Engineer: This site mixes greasy helical surfaces with loops where aromatic rings sit beside charged groups. How does a small binder cover the hydrocarbon without stranding the polar atoms?

Analyst: That is the problem posed by our target, a lysophospholipid acyltransferase family protein from Mucispirillum, possibly just one domain of it. All structures and outcomes here are computed, with no experimental check.

Engineer: The target sequence is: MKLSRRIGYAVTYYLGTAILKTWRIKNINKEPYNESRRAGKSSVVVLWHDSLLPLAFSHYKDSIATIASDSKDGDLIAYILEKWGYKLARGSSTRGGMKAAMKLVKLCKTNKISAAITVDGPKGPRHEAKSGAVFIAKCLDNEIYAVTLKTDSFIRFNSWDKFIFPKPFAKVEVWYSNVFKVSPEKDEKSLKEDTERLQNFMIARTNYVCSKFI

The starting minibinder, 66 residues long, is: MKIKKLSKEELAKKTDEALEVILKLDKENKGRFTTSEKIQMFFSGGPYSQLGKPLKDFYEEIKKRR

This is the structural model for those sequences.
Amino acid sequence: MKLSRRIGYAVTYYLGTAILKTWRIKNINKEPYNESRRAGKSSVVVLWHDSLLPLAFSHYKDSIATIASDSKDGDLIAYILEKWGYKLARGSSTRGGMKAAMKLVKLCKTNKISAAITVDGPKGPRHEAKSGAVFIAKCLDNEIYAVTLKTDSFIRFNSWDKFIFPKPFAKVEVWYSNVFKVSPEKDEKSLKEDTERLQNFMIARTNYVCSKFI
Amino acid sequence: MKIKKLSKEELAKKTDEALEVILKLDKENKGRFTTSEKIQMFFSGGPYSQLGKPLKDFYEEIKKRR
């Protein structure tokens, strides 16, 4: 009984992942990020929530850590991310978010890897940066790289984040920014200032990458 | 149970059929699907859309929970 369910999950997972493997992924301007990693730095990779699936898959087996909700709804996402080689800090993003953030920082330091954060959070609002990514960067090496999706063929859900799912065989461009530096100060004023700077930076990156932005 | 390997054209056609169902369900649910639910719909009912019933069954199960 439990074995038959495991077989069903595995078949579903492999079929779904096989679809994602049809994506024609191209990285643009990834070398600054790669150089930072080769230099032994732990950076924070930030993205909007709408691009979670294609951008998470683009870092398949790329030694990245992230936060996954410890809720039952988060279990599927955590399962998929672990299968893709992510290291996970499990925790509540709405309660005790600092605890999950500190677990993530510890994972990054222990394993000498970077973190990935959906910067508008699990509940949005859409395209409003939260301070969590900035705080984590200040606990690591003060470096943020924004990653932006551009794709020629997709559907878009009508959820709060306007979630994007590229179609099979779509061109999936993964655009890296140059480094966005934050100050080492973690006080409330410094967090707010750097978060506002990050907000403006990510909006500008989104507009630049998506030339057809309305 | 063996999974028939689809040609590129067959995969594209079955994907479009599944995505049409998914978008219809998303409209009926007024955009309230969670991230996990959206991913599960695609992984469970994607290009192998002889599983179209699973997508409708999935949606009915979600409605019962809410």

Each round modifies the baseline, the best design so far. Does binding survive L19F and F43L intact?

Analyst: Yes, predicted binding is about the same, so the baseline stays. On the binder's first helix, F19 keeps target I155 and K167 and adds P168. On its second, the smaller L43 retains target T12, G16 and L20 but loses I80. The changes may offset each other.

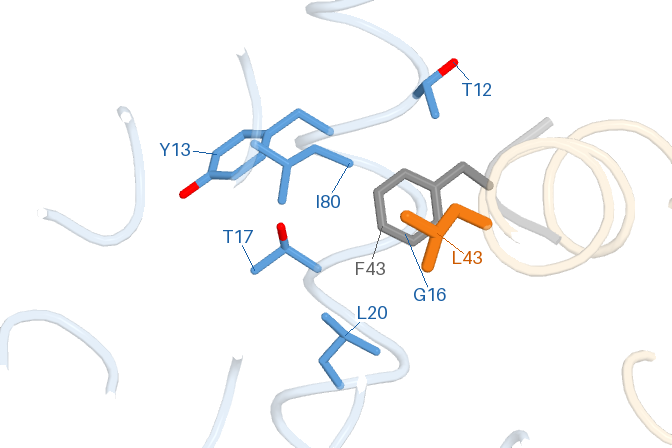
F43L beside target T12, G16, L20 and I80, with the old side chain gray, the new one orange and target residues blue. The close-ups each come from a single predicted structure, whose polar contacts are dashed; the text follows the consensus of the predictions, so the two can differ.

Engineer: Do S44H and P47W, in the second helix, improve binding, or are they a liability?

Analyst: Neither; they are predicted to be neutral and are dropped. H44 hydrogen-bonds to target T12, which serine only grazed. W47 keeps target I19, adds A18 and hydrogen-bonds to the L15 backbone. The extra contacts bring no evident benefit.

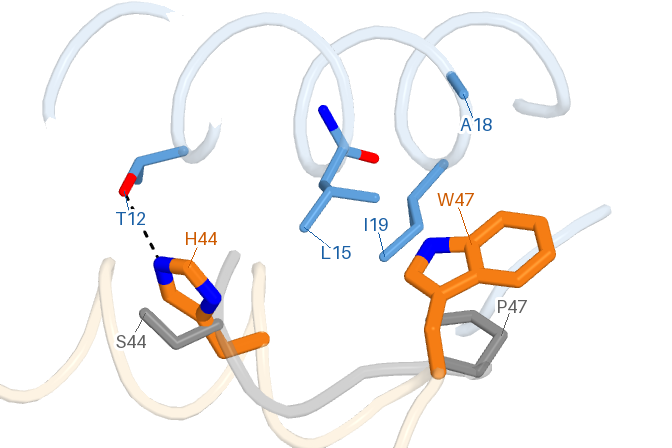
P47W and S44H with target T12, L15, A18 and I19.

Engineer: Which direction does affinity move with P47A alone?

Analyst: Upward in the prediction, making this the baseline. Position 47 trades target I19 for L15, while binder L11, L19 and I39 gain target I19, F165 and F163 respectively. Binder T35 loses target I77. Removing proline restores a backbone NH and may let the helix settle differently.

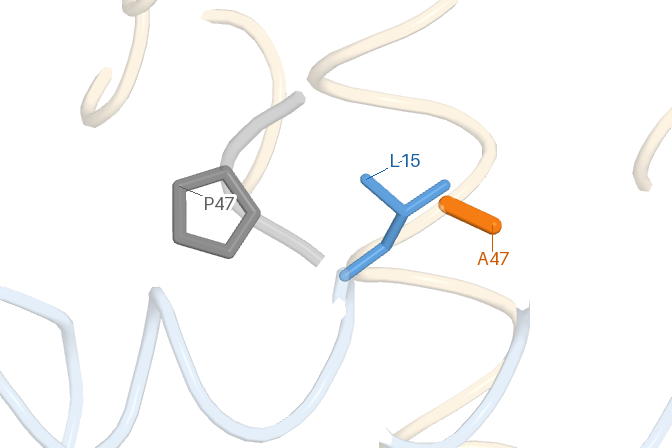
P47A near target L15, with the old binder laid onto the new pose.

Engineer: Would K38H with A47L make the binder better?

Analyst: Probably not; it looks far worse, with no reliable modelled complex. Binder K38, in the second helix, lay against target F157 and F163, hydrogen-bonded to S159 and formed a salt bridge with D161. Shorter, mostly neutral histidine seems a poor substitute, though A47L could also contribute.

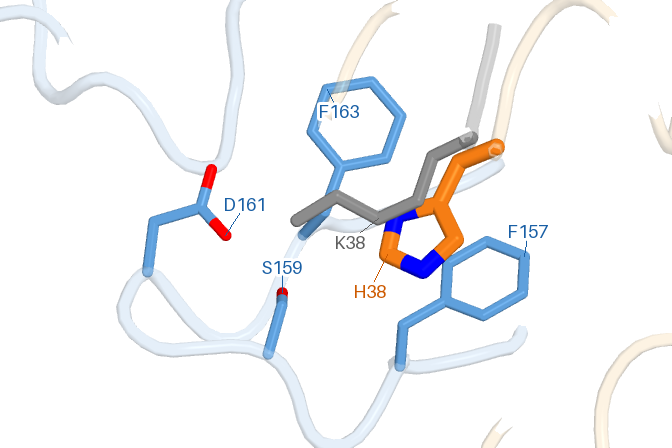
K38H with target F157, S159, D161 and F163.

Engineer: Suppose D26I were introduced into the first helix. What would happen to binding?

Analyst: It would probably weaken greatly, and the binder cannot be placed reliably. D26 rested against target F157 and hydrogen-bonded to the N158 backbone. Isoleucine's side chain cannot make that bond, which may anchor the loop.

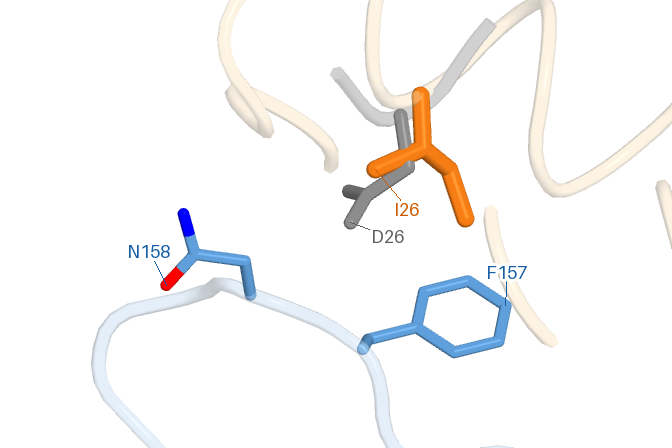
D26I with target F157 and N158.

Engineer: Does binding survive K2I and A47P intact?

Analyst: No, it is predicted to weaken. Binder position 2 makes no consistent contact either way. Proline returns from target L15 to I19, and the contacts that binder L11 and L19 gained in round three disappear. That reversal points to proline as the likelier cause.

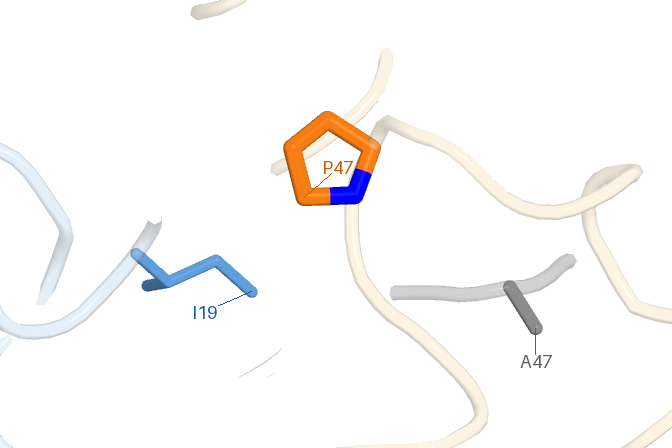
A47P near target I19, with the old binder laid onto the new pose.

Engineer: Do L19I and K38I improve binding, or are they a liability?

Analyst: They are a large predicted liability. Binder I19 keeps target I155 and F165 but loses K167. I38 still touches target F157 and F163, but the S159 hydrogen bond and D161 salt bridge vanish. Hydrocarbon alone seems insufficient there, although the replacements are not separated.

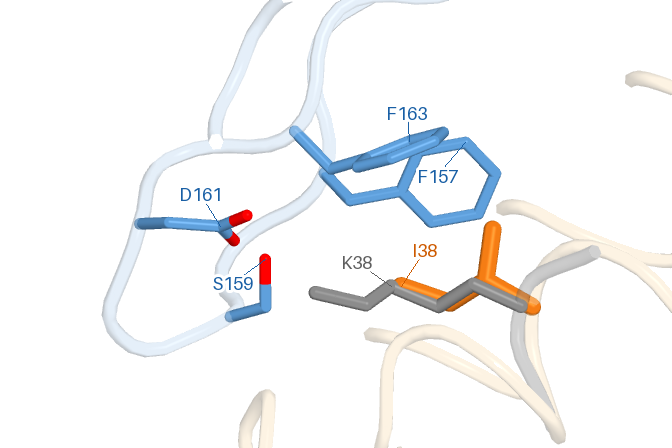
K38I with target F157, S159, D161 and F163.

Engineer: Which direction does affinity move with D26L?

Analyst: Sharply downward in the prediction, with no dependable binding arrangement. Leucine is shaped more like aspartate than isoleucine is, yet it fares as poorly. That suggests the missing polar link to target N158 matters more than branching.

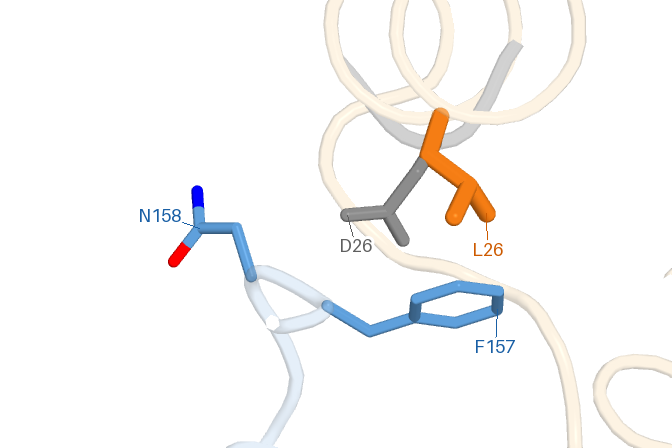
D26L with target F157 and N158.

Engineer: Would A47I with L51A make the binder better?

Analyst: Probably not; it looks worse. Both second-helix positions touched target L15. I47 still does, but A51 falls short, and binder L11 and L19 again lose target I19 and F165. Reduced coverage or isoleucine's awkward branching could be responsible.

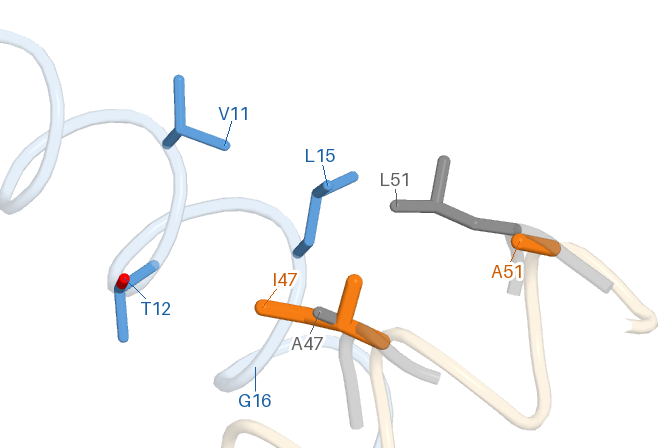
A47I and L51A with target V11, T12, L15 and G16.

Engineer: Suppose K8Y, F43L and L51M were introduced. What would happen?

Analyst: Binding would probably weaken. Y8, in the first helix, keeps target F169, and M51 keeps target L15. L43 exchanges target Y13, T17 and I80 for T12 and L20, while binder Q50 loses L15. Leucine at 43 was tolerated in round one, so it cannot simply take the blame.

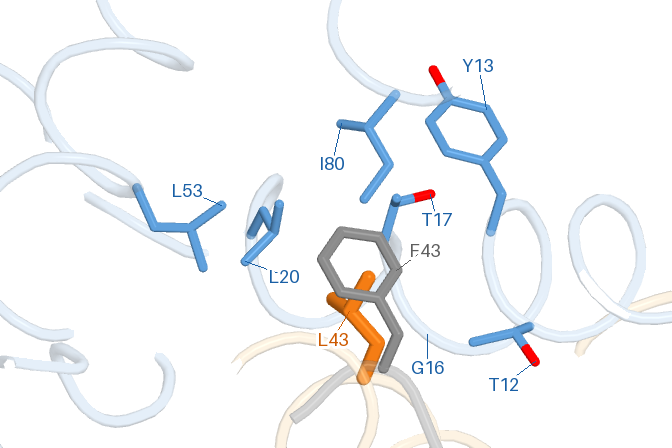
F43L with target T12, Y13, G16, T17, L20 and I80.

Engineer: Does binding survive L19F and Q50L intact?

Analyst: Yes, and it is predicted to improve, so both enter the baseline. F19 trades target F165 for P168, and a salt bridge appears between binder D16 and target K167. L50, in the second helix, gives up glutamine's hydrogen bond to the target L15 backbone but covers both L15 and I19. Leucine plausibly suits that greasy patch, though credit remains shared.

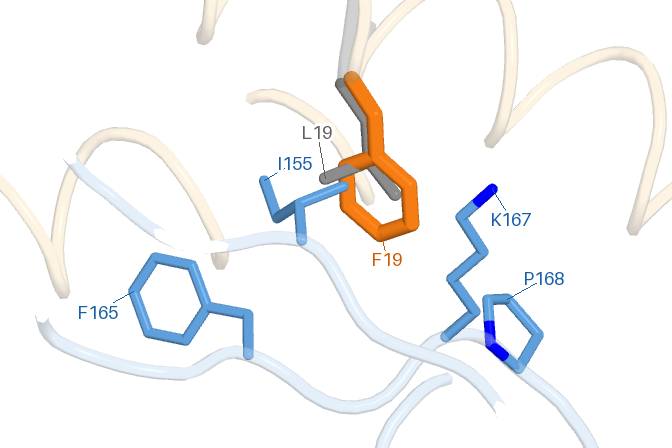
L19F with target I155, F165, K167 and P168.

Engineer: Do D26L, G31Y and L50I improve binding, or are they a liability?

Analyst: They are a severe predicted liability, leaving no credible complex. Binder G31, in the connecting loop, only skimmed target N158, S159 and W160, while L50 covered target L15 and I19. D26L was already very damaging alone, so we learn little about its companions.

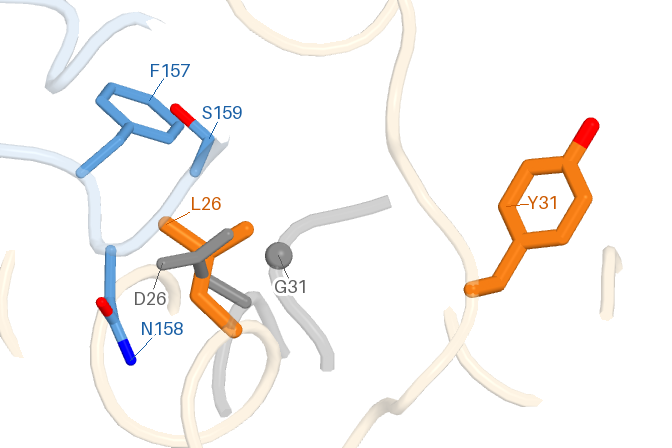
D26L and G31Y with target F157, N158 and S159.

Engineer: Which direction does affinity move with T15S and F19L?

Analyst: Nowhere much in the prediction, so the baseline stays. Binder S15, in the first helix, touches target P168 as threonine did. L19 swaps P168 for F165, and the salt bridge to target K167 disappears. Neither that bridge nor the ring at 19 appears essential.

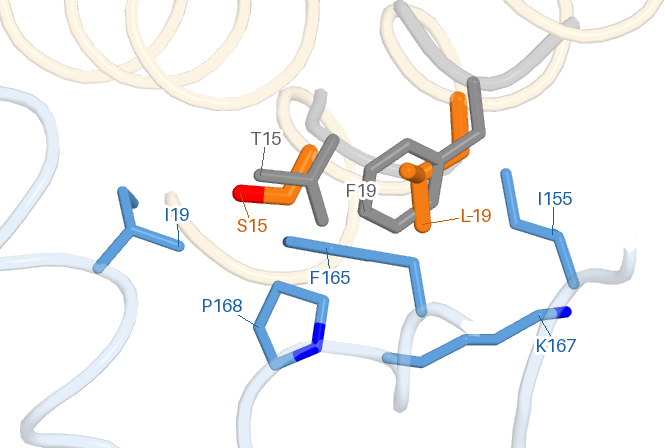
F19L and T15S with target I19, I155, F165, K167 and P168.

Engineer: Would D26E with F43W make the binder better?

Analyst: Probably not; it looks worse. E26 preserves the backbone hydrogen bond to target N158. W43 keeps phenylalanine's neighbours, adds target T12, and hydrogen-bonds to T17 and the Y13 backbone. Binder K38 loses some contact with target S159, and I39 loses L53. The larger side chains may disturb the fit, but the contacts don't settle it.

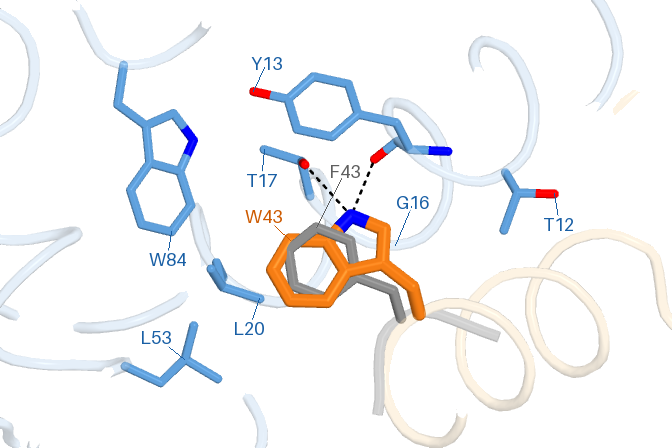
F43W with target T12, Y13, G16, T17, L20, L53 and W84.

Engineer: Suppose L11E, K38E and F42W were introduced. What would happen?

Analyst: Binding would probably weaken drastically. E11, in the first helix, loses target I19 and hardly reaches F169. E38 still hydrogen-bonds to target S159 but puts a negative charge beside D161. W42, in the second helix, trades target W23 and L53 for I155 and P168. Charge repulsion and lost hydrophobic contact are both plausible causes.

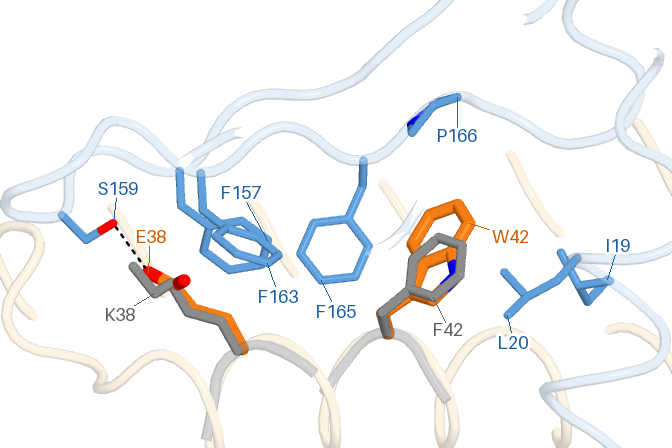
F42W and K38E with target I19, L20, F157, S159, F163 and F165.

Engineer: Does binding survive S44L and G45M intact?

Analyst: Yes, and predicted binding improves, so both are carried forward. L44 rests against target T12, which serine only brushed. M45 just reaches target I19, where glycine had no consistent partner. With such modest gains and some losses elsewhere, a steadier second helix may be the explanation, since both new residues favor helices.

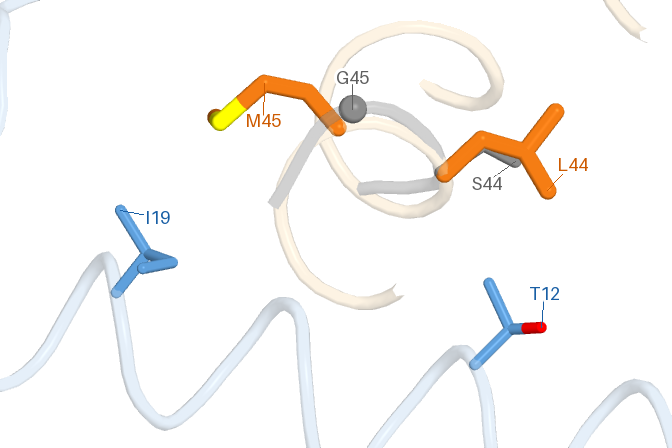
S44L and G45M with target T12 and I19.

Engineer: Do F19L, Q40E and F42L improve binding, or are they a liability?

Analyst: They improve predicted binding and become the baseline. L19 keeps target I155 and trades K167 and P168 for F165. E40, in the second helix, largely withdraws from target L76. L42 keeps target F165 and gains F157, leaving I19, L20, W23 and L53. Binder A12, T15 and I39 gain target F169, I19 and L53 respectively. Smaller side chains may let the helices seat better, but no replacement is isolated.

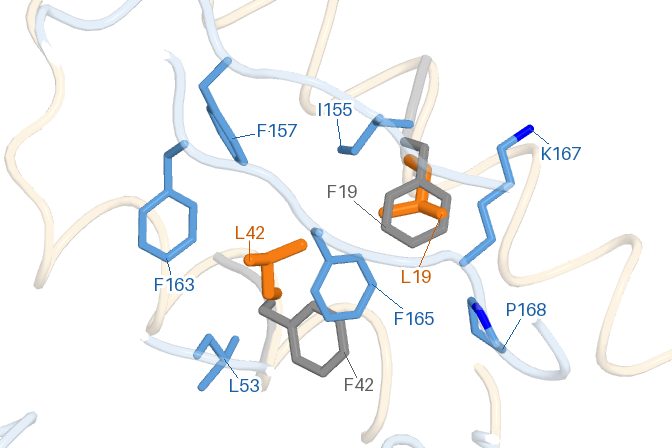
F42L and F19L with target L53, I155, F157, F163, F165, K167 and P168.

Engineer: Which design comes out best overall?

Analyst: That one, with a confidently modelled interface and far better predicted binding than the start. It carries Q40E, F42L, S44L, G45M, P47A and Q50L, with position 19 back to leucine.

Its sequence is: MKIKKLSKEELAKKTDEALEVILKLDKENKGRFTTSEKIEMLFLMGAYSLLGKPLKDFYEEIKKRR

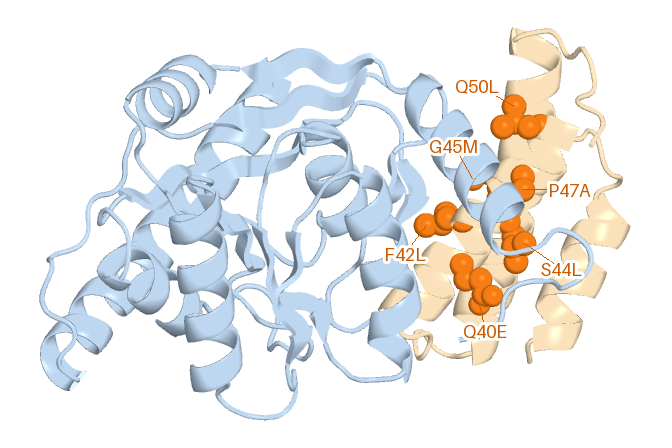
The whole final complex, with the target pale blue, the binder pale orange and side chains that differ from the start as orange spheres.

Engineer: What does this target want from a binder?

Analyst: The predictions favor polar anchors set within a hydrophobic face. Keep binder D26 for the target's N158 backbone, and K38, whose hydrocarbon stem meets target F157 and F163 while its charged tip reaches S159 and D161.

Around them, the favored design puts L11 against target I19 and F169, leucine at 19 and 42 by target F165, and F43 among target Y13, L20, I80 and W84. Helix-friendly L44, M45, A47, L50 and L51 complete the face, with the last three covering target L15. Only alanine at 47 shows a predicted gain on its own.

Avoid hydrophobic replacements at 26 and proline at 47, and be wary of removing the positive charge at 38, since every design that does so fares far worse. Extra bulk and extra hydrogen bonds do not reliably improve predicted binding here.